# Nanobody design against a cyanobacterial putative restriction endonuclease domain

The target is a putative restriction endonuclease domain-containing protein from Cyanobacteriota.

Target sequence: MTQTLVPPPEAGSHLVLYGVSWEMYEQLLAIFAEHPTPRMNYYKGTLELMTPLPEHQTYSWTLGRLITALSEELEMEICGLKSTTWRSQPKAVGKEADECFYIQNEPAIRGKLKINLAVDPPPDLAIEIDTTHSSVNQMEIYAELAIPEVWRWQKGKLSLYCLTDTGYVESENSLAFGSFPVKELVRFMQLDSEKGENARLREFRQWVRSQLQR

Starting nanobody, numbered sequentially along the chain: QVQLQESGGGLVQAGDSLRLSCAASGRTLSLNGMGWFRQAPGKEREFVAGIRSHDGSTHYADFVKGRFTISRDNVKNTVYLQMNSLKPEDTAVYYCAALKLYLPTFSPENMDYWGQGTQVTVSS

Here is the predicted structure of the unmutated complex.
Amino acid sequence: MTQTLVPPPEAGSHLVLYGVSWEMYEQLLAIFAEHPTPRMNYYKGTLELMTPLPEHQTYSWTLGRLITALSEELEMEICGLKSTTWRSQPKAVGKEADECFYIQNEPAIRGKLKINLAVDPPPDLAIEIDTTHSSVNQMEIYAELAIPEVWRWQKGKLSLYCLTDTGYVESENSLAFGSFPVKELVRFMQLDSEKGENARLREFRQWVRSQLQR
Amino acid sequence: QVQLQESGGGLVQAGDSLRLSCAASGRTLSLNGMGWFRQAPGKEREFVAGIRSHDGSTHYADFVKGRFTISRDNVKNTVYLQMNSLKPEDTAVYYCAALKLYLPTFSPENMDYWGQGTQVTVSS
């Protein structure tokens, strides 16, 4: 065999390890840096490893495209970092988001080759696609990382969470996108549509423009 | 692409009340917040009050001390500043301003849109 195709990891694979030191977590991150599957979440000694389902990846991609298109129509700068891992050793947390964005803090990290949470702000928005249950409290990880806003996609619903002094509170409006009715994005997340991705994005942009003309 | 139109300024006596209005038109769904600033003769423009689009939270400069109240009518895209117990030192041009981005503080250098201003004069 002149080419060896590595079979994809079994989709939906999920492993939880307990009693994992921060040093072991960092070693595993380094090992998997050359092999970006599985995804890892770490909460105070508990390490979760998971392989996303195909629809999980398609939902995160689609929502990322919608967010990008919206920001363009609103004439806002953003920087998307995809599933970057965000970590804090003092808080003993690490999270690989499905998508993440700098929006209001984009100027603070513009042009940086590496982002260092010791001196740089965290991303302004993280995306979670929940097609399976997680064994770690993902929202608590985000709160420890001080992510101002998290969007969760679950069973066809989009929920927005904004960080407060007492934790995350569900909101009807996005902190990042203000008055814009972002929960209506769900109409454009339908993966079983007869239309292709770009056609749906063109319809989305037309809808955004119509909202801005009101 | 947002226009802001202030109204409600005028001459009043110390202790009086006055309500300023700011009507926003154009692409108002792109706004993340609106607020009021003022500029007295020979002074820099300073923050008075602001309101956030996402949760309706209100913010006030320390000198307001409960005398002013900001509010918003989302249907009319209008923000109001109710000014009670006016003092001669409140005499200034009052400007409506709006933000596109969420920012933790309201400051003149961060605002994206400005109104023309409305004069408030408080005589002793």

Every structure here, and every gain or loss in binding, is a computational estimate rather than a measurement.

## 1. Gly26→Trp + Leu101→His

The binder's Gly26, in CDR1, grazes target Leu212 and Arg214, while its Leu101, in CDR3, just reaches target Met76. Per the model, these changes move binding downward relative to the parent sequence, meaning the best design so far.

The candidate has no reliable bound structure and is dropped. Tryptophan may be too bulky for a glycine site, or histidine too polar beside methionine.

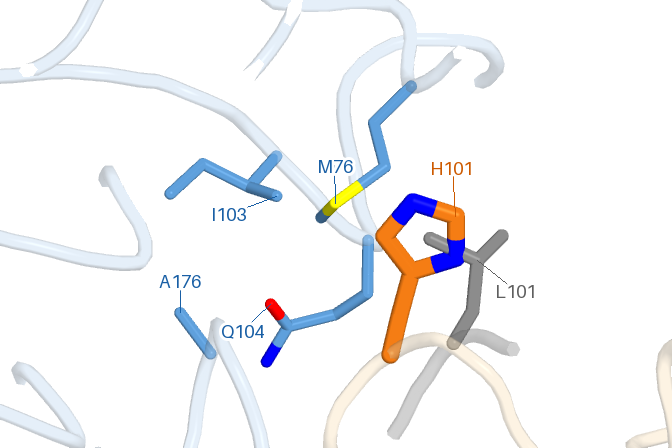
Leu101→His near target Met76, Gln104 and Ala176, with the old side chain gray, the new one orange and target residues blue. Only one of the repeated predictions is pictured each time, with dashes for its possible hydrogen bonds; the text counts only contacts that most of the models share.

## 2. His54→Arg

His54, in the binder's CDR2, rests against target Asn173 and Leu175, and its backbone hydrogen-bonds to Asn173. If arginine replaces it, binding is predicted to go down.

The model cannot place this candidate with confidence, so contacts offer no explanation. The parent sequence keeps histidine.

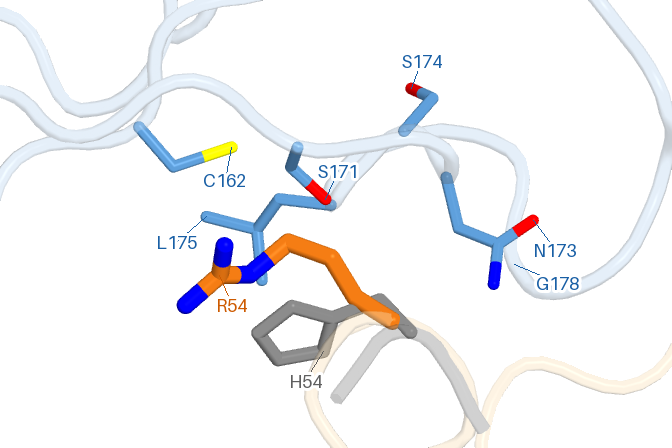
His54→Arg beside target Cys162, Ser171, Asn173 and Leu175.

## 3. Leu31→Ser + Ser53→Trp + Tyr102→Asn

Binder Leu31 hydrogen-bonds through its backbone to target Ser179. Binder Ser53 lies against target Gly178 and Ser179, hydrogen-bonding to the latter, and Tyr102 in CDR3 leans on target Leu175. Predicted binding after these changes is worse than that of the parent sequence, so none is kept.

No dependable pose emerges. Tryptophan could crowd the target backbone, and the other changes remove nonpolar surface, but their effects cannot be separated.

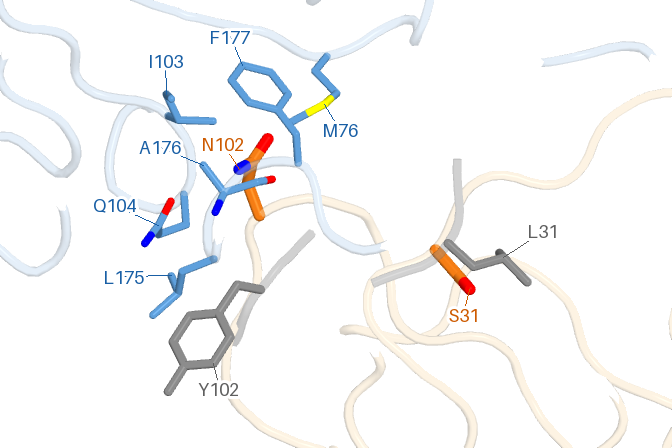
Tyr102→Asn and Leu31→Ser, laid onto the parent's pose, with target Met76, Gln104, Leu175 and Phe177.

## 4. Gly26→Ser + Leu31→Tyr + Tyr102→Phe

On the binder, Gly26 skims target Leu212 and Arg214, Leu31 bonds through its backbone to target Ser179, and Tyr102 contacts target Leu175. Modelling the candidate suggests poorer binding, and the parent sequence stands.

Its placement is uncertain. The CDR1 changes might disturb the loop shape that aligns the backbone hydrogen bonds, though the hydroxyl lost at position 102 could also matter.

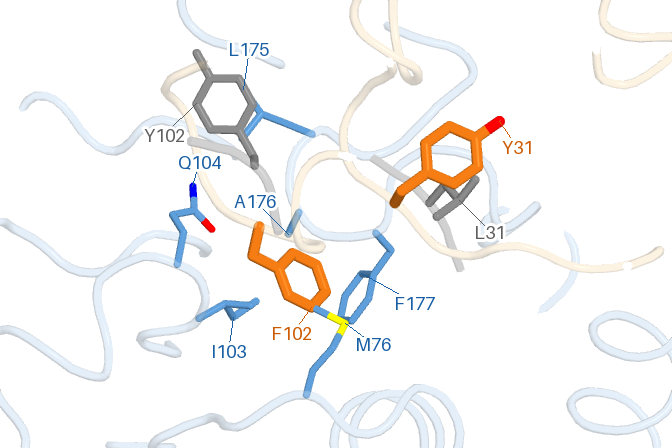
Tyr102→Phe and Leu31→Tyr, overlaid on the parent's pose, near target Gln104, Leu175, Ala176 and Phe177.

## 5. His54→Phe + Met111→Tyr

Binder His54 sits against target Asn173 and Leu175, whereas Met111 in CDR3 has no lasting contact with the target. In the modelled complex, this pair is affinity-reducing and is discarded.

There is no trustworthy structure to inspect. Phenylalanine lacks histidine's polar nitrogens, and tyrosine might alter how CDR3 folds, so either could be responsible.

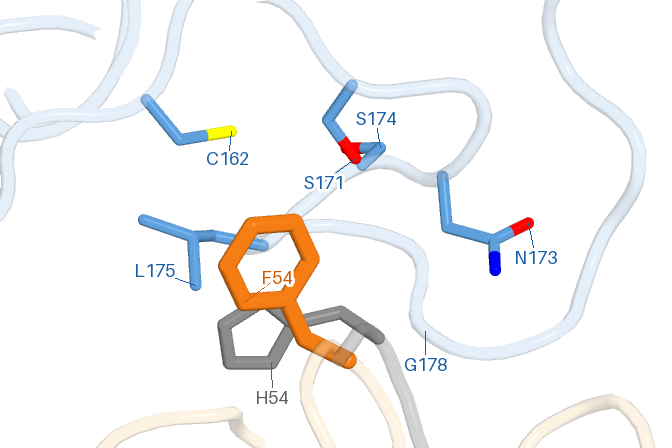
His54→Phe with target Asn173, Ser174, Leu175 and Gly178.

## 6. Lys100→Val

Lys100, in the binder's CDR3, hydrogen-bonds to the backbone of target Leu74 and Glu75. Per the model, valine moves binding downward from the parent sequence, so lysine stays.

The new pose is unresolved, but the chemistry suggests a reason. These target residues lie where a helix ends, a good place for a positive amine to meet backbone carbonyls. Valine's short side chain cannot donate hydrogen bonds.

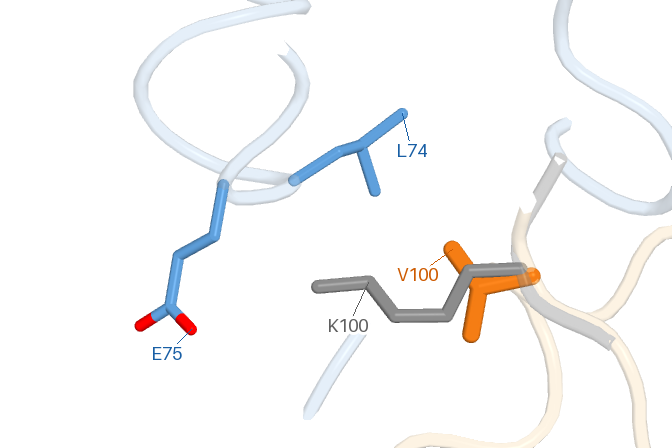
Lys100→Val, placed on the parent's pose, beside target Leu74 and Glu75.

## 7. Arg27→Trp + Leu29→Phe + Ser53→Thr

Binder Arg27 lies against target Leu212. Binder Leu29 contacts target Ser179 and Gln211 and pairs backbone to backbone with Phe180, while binder Ser53 meets target Gly178 and Ser179. If these changes are applied, binding is expected to fall.

The candidate finds no convincing pose and is set aside. Each change adds a ring or a branch, which may be hard to fit against the target.

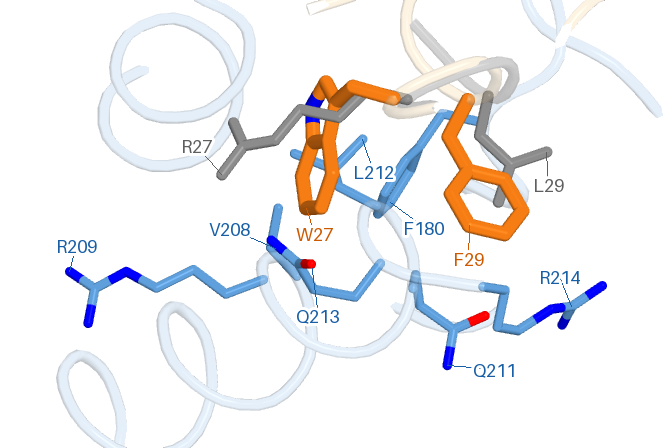
Leu29→Phe and Arg27→Trp, laid onto the parent's pose, with target Phe180, Gln211 and Leu212.

## 8. Ser30→Thr + His54→Lys

Ser30 in CDR1 brushes target Leu74 and Leu212, and binder His54 contacts target Asn173 and Leu175. Computed binding after the changes is worse than that of the parent sequence, which is retained.

Without a reliable pose, the cause is unclear. As in candidate 2, a positive charge at position 54 is not enough to improve this parent.

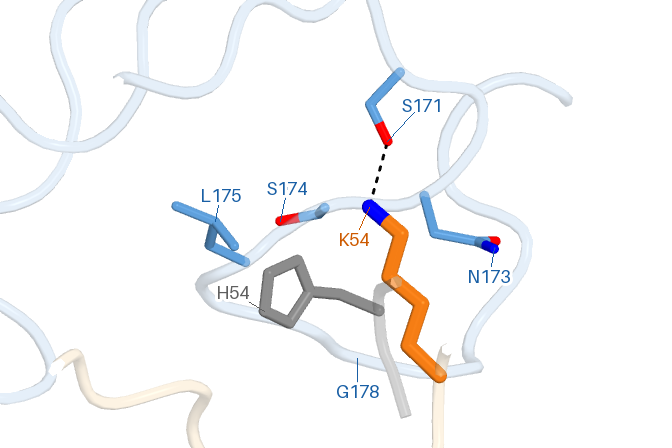
His54→Lys near target Ser171, Asn173 and Leu175.

## 9. Ser53→Gly + His54→Tyr

These CDR2 neighbours share a target loop, with Ser53 on its Gly178 and Ser179, and His54 on its Asn173 and Leu175. The calculation suggests poorer binding, and neither change is carried forward.

The bound arrangement is uncertain. Glycine may give up packing and loosen CDR2, or the larger ring of tyrosine may fit badly.

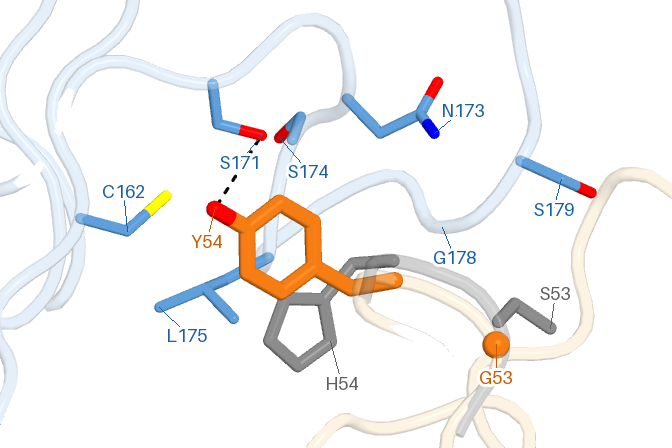
His54→Tyr and Ser53→Gly against target Asn173, Leu175, Gly178 and Ser179.

## 10. Arg27→Lys + Ser53→Arg + Tyr102→Trp

In the binder, Arg27 touches target Leu212, Ser53 touches target Gly178 and Ser179, and Tyr102 touches target Leu175. The combination is predicted to be affinity-reducing, leaving the parent sequence in place.

No clear pose results. Crowding at position 53 or 102 is plausible, but lysine's shorter reach at 27 cannot be excluded.

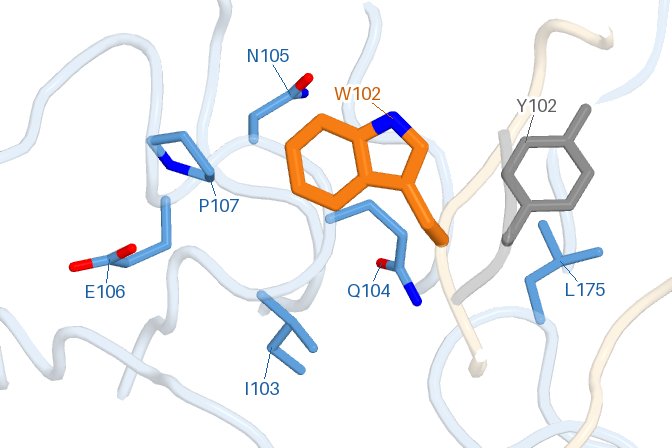
Tyr102→Trp beside target Gln104, Asn105, Pro107 and Leu175.

## 11. Ser53→Ala

Binder Ser53 fits against target Gly178 and Ser179 and hydrogen-bonds to that serine. Per the model, alanine moves binding upward, and this candidate becomes the parent sequence.

Ala53 keeps the packing and gives up the hydrogen bond. The hydroxyl probably does not repay the cost of shedding its water. A methyl group may be just enough for this close approach, consistent with the losses for candidates carrying glycine, threonine, arginine or tryptophan here, although all of those carry other changes.

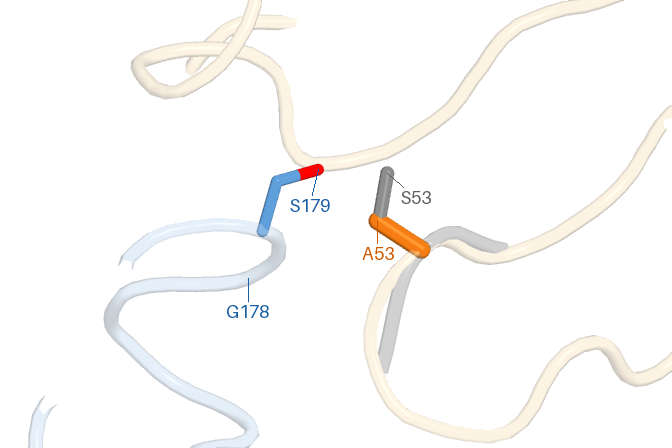
Ser53→Ala against target Gly178 and Ser179.

## 12. Arg27→Tyr

In the new parent sequence, binder Arg27 still lies on target Leu212, and it also forms a salt bridge with target Glu75 and a hydrogen bond to the backbone of target Glu73. If tyrosine is put here, binding is predicted to drop sharply, so arginine stays.

The candidate cannot be placed reliably. Tyrosine could cover a leucine, but it lacks the charged group that serves the polar contacts, which likely explains the loss.

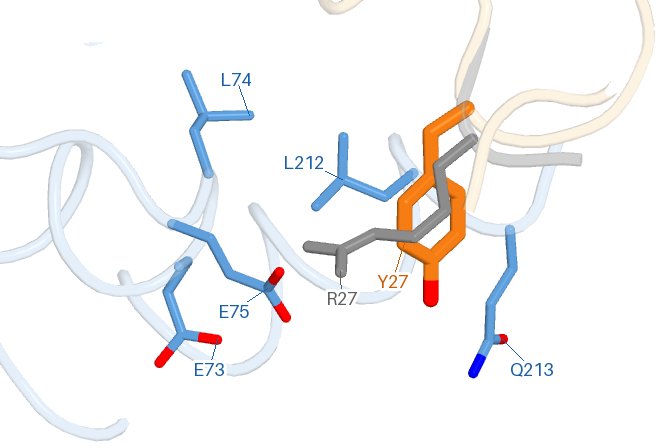
Arg27→Tyr with target Glu73, Glu75 and Leu212.

## 13. Leu103→Arg + Thr105→Glu

Neither of these binder CDR3 residues touches the target consistently. Predicted binding after the changes is better than that of the parent sequence, and both are carried forward alongside Ala53.

Arg103 makes glancing contact with target Gln104, while binder Glu105 has no steady partner on the target. So little contact does not explain the gain. Charged residues may suit an exposed stretch of loop, but neither change can be credited alone.

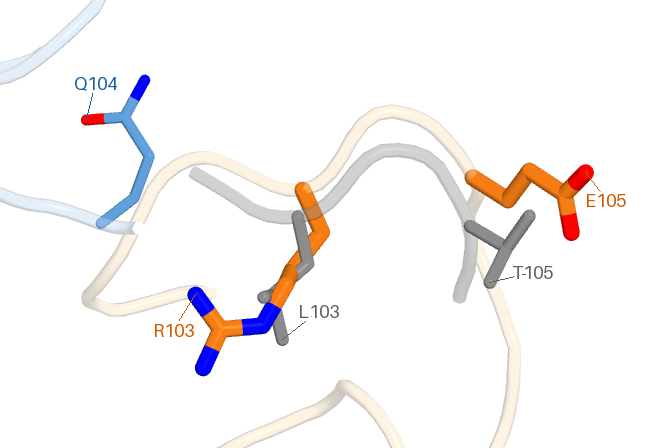
Leu103→Arg and Thr105→Glu with target Gln104.

## 14. Leu29→Met + Asn32→Leu

Binder Leu29 nestles among target Ser179, Phe180 and Gln211, with a main-chain hydrogen bond to Phe180. Asn32, also in CDR1, hydrogen-bonds to the backbone of target Leu175 and Ala176. Modelling suggests far poorer binding, and the pair is rejected.

Met29 now contacts target Phe180 and Leu212, and Leu32 contacts target Ala176 and Phe177, but both positions lose their hydrogen bonds. Elsewhere in the binder, His54 gains contact with target Gly178, Ala53 loses target Ser179, and Lys100 loses its bond to target Leu74. The binder appears to shift, with nonpolar packing a poor substitute for bonds to the target backbone.

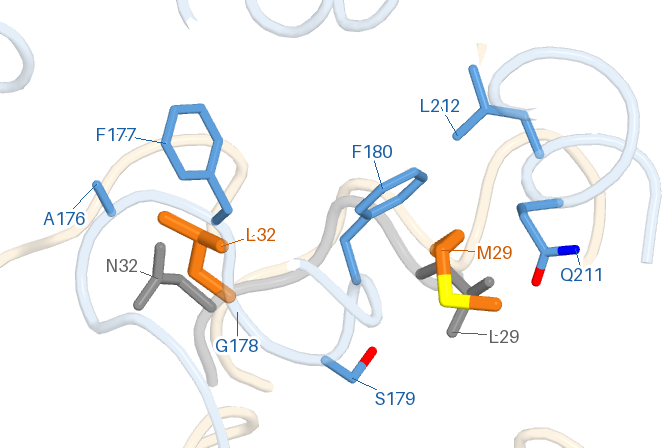
Leu29→Met and Asn32→Leu among target Ala176, Phe177, Phe180 and Leu212.

## 15. His54→Arg + Gly56→Asp + Leu99→Ala

Binder His54 currently rests on target Asn173, Ser174 and Leu175. Gly56 in CDR2 and Leu99 in CDR3 make no persistent target contact. In the modelled complex, this set is strongly affinity-enhancing and becomes the parent sequence.

Arg54 keeps histidine's packing, extends to target Cys162 and hydrogen-bonds to target Ser171, while its backbone bonds to target Asn173. Asp56 and Ala99 form no steady contacts with the target.

Arginine's reach looks useful, yet the same change alone lowers predicted binding in candidate 2. Its value probably depends on context: Asp56, Ala99 or the changes already adopted may position the loops so that it fits.

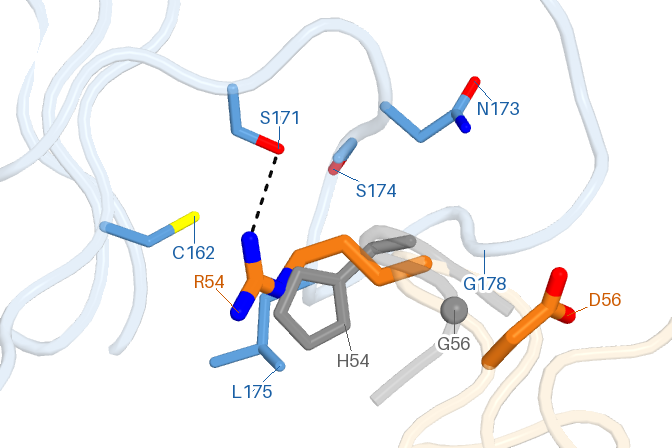
His54→Arg and Gly56→Asp with target Cys162, Ser171, Asn173 and Leu175.

## 16. Gly26→Pro + Tyr102→Phe

Binder Gly26 lightly touches target Leu212 and Arg214, and binder Tyr102 now lies against target Gln104 as well as Leu175. Per the model, binding moves steeply downward, and the parent sequence is kept.

No credible pose is found. Proline may force an unsuitable backbone shape, or the tyrosine hydroxyl may matter. Candidate 4 also alters both positions, so it cannot settle which.

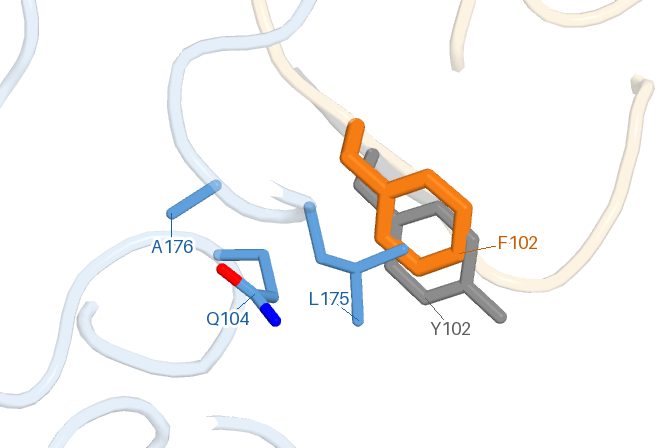
Tyr102→Phe, overlaid on the parent's pose, near target Gln104, Leu175 and Ala176.

## 17. Thr28→Ala + Tyr102→Trp

Thr28 in CDR1 only grazes target Ser179, while binder Tyr102 contacts target Gln104 and Leu175. If both changes are made, binding is expected to fall a long way, so neither is adopted.

The complex is again unresolved. Tryptophan may be too wide for the tyrosine site, or threonine may help shape CDR1.

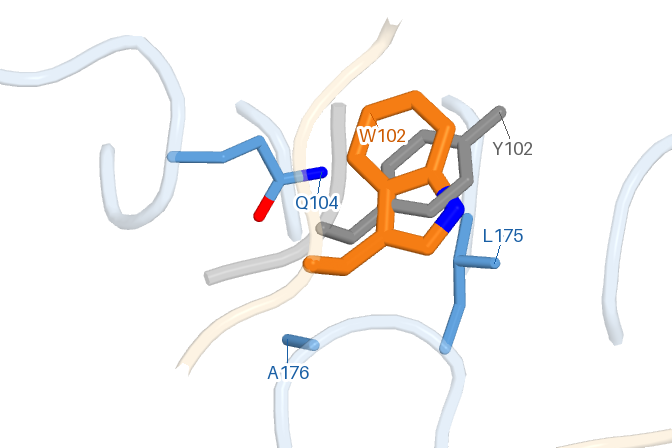
Tyr102→Trp, placed on the parent's pose, with target Gln104, Leu175 and Ala176.

## 18. Leu31→Gln

The backbone of binder Leu31 hydrogen-bonds to both the backbone and the side chain of target Ser179. Predicted binding with glutamine is far worse than that of the parent sequence, so leucine stays.

There is no dependable new pose, and the old contacts do not explain the loss, since glutamine has the same backbone. Leucine's nonpolar side chain may hold CDR1 in shape, which would also fit the losses in candidates carrying serine or the larger tyrosine here.

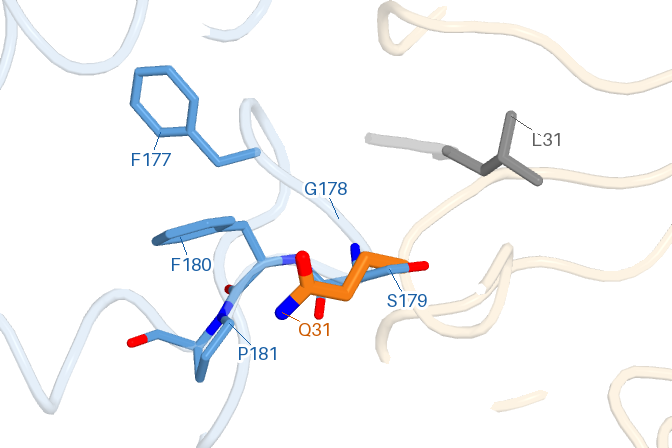
Leu31→Gln, laid onto the parent's pose, beside target Phe177, Gly178, Ser179 and Phe180.

## The resulting design

The best design is candidate 15, carrying Ser53→Ala + His54→Arg + Gly56→Asp + Leu99→Ala + Leu103→Arg + Thr105→Glu. It is predicted to bind far better than the starting nanobody, with moderate confidence in the modelled interface.

Final sequence: QVQLQESGGGLVQAGDSLRLSCAASGRTLSLNGMGWFRQAPGKEREFVAGIRARDDSTHYADFVKGRFTISRDNVKNTVYLQMNSLKPEDTAVYYCAAAKLYRPEFSPENMDYWGQGTQVTVSS

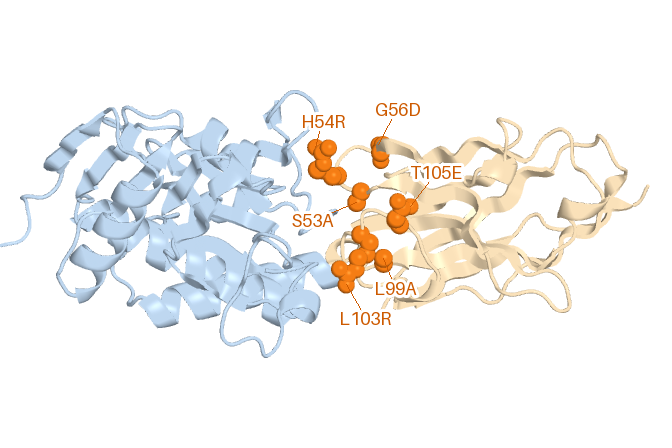
The whole final complex, with the target pale blue, the binder pale orange and side chains that differ from the start as orange spheres.

## What this target wants from a binder

The predictions favor a binder that grips the target loop from Ser171 to Phe180, often through backbone hydrogen bonds. In CDR1, that means leucines at 29 and 31, whose main chains pair with target Phe180 and Ser179, and the amide of Asn32 for the backbone of target Leu175 and Ala176. In CDR2, they favor a small alanine at 53 against target Gly178 and Ser179. A long, hydrogen-bonding arginine at 54 is favored only in company with the other adopted changes.

Around target Glu73 to Glu75, the model prefers long, positive donors, supplied by binder Arg27 and Lys100. CDR3 completes the interface with nonpolar Leu101 on target Met76, the Tyr102 ring on target Gln104 and Leu175, and Arg103 bonded to the backbone of target Gln104.

The predictions argue against removing the charge at binder position 27 or 100, making 31 polar, or trading bonds to the target backbone for nonpolar packing. Bulk at 53 and replacements for Gly26 or Tyr102 also look unfavorable, though that evidence comes only from combined changes.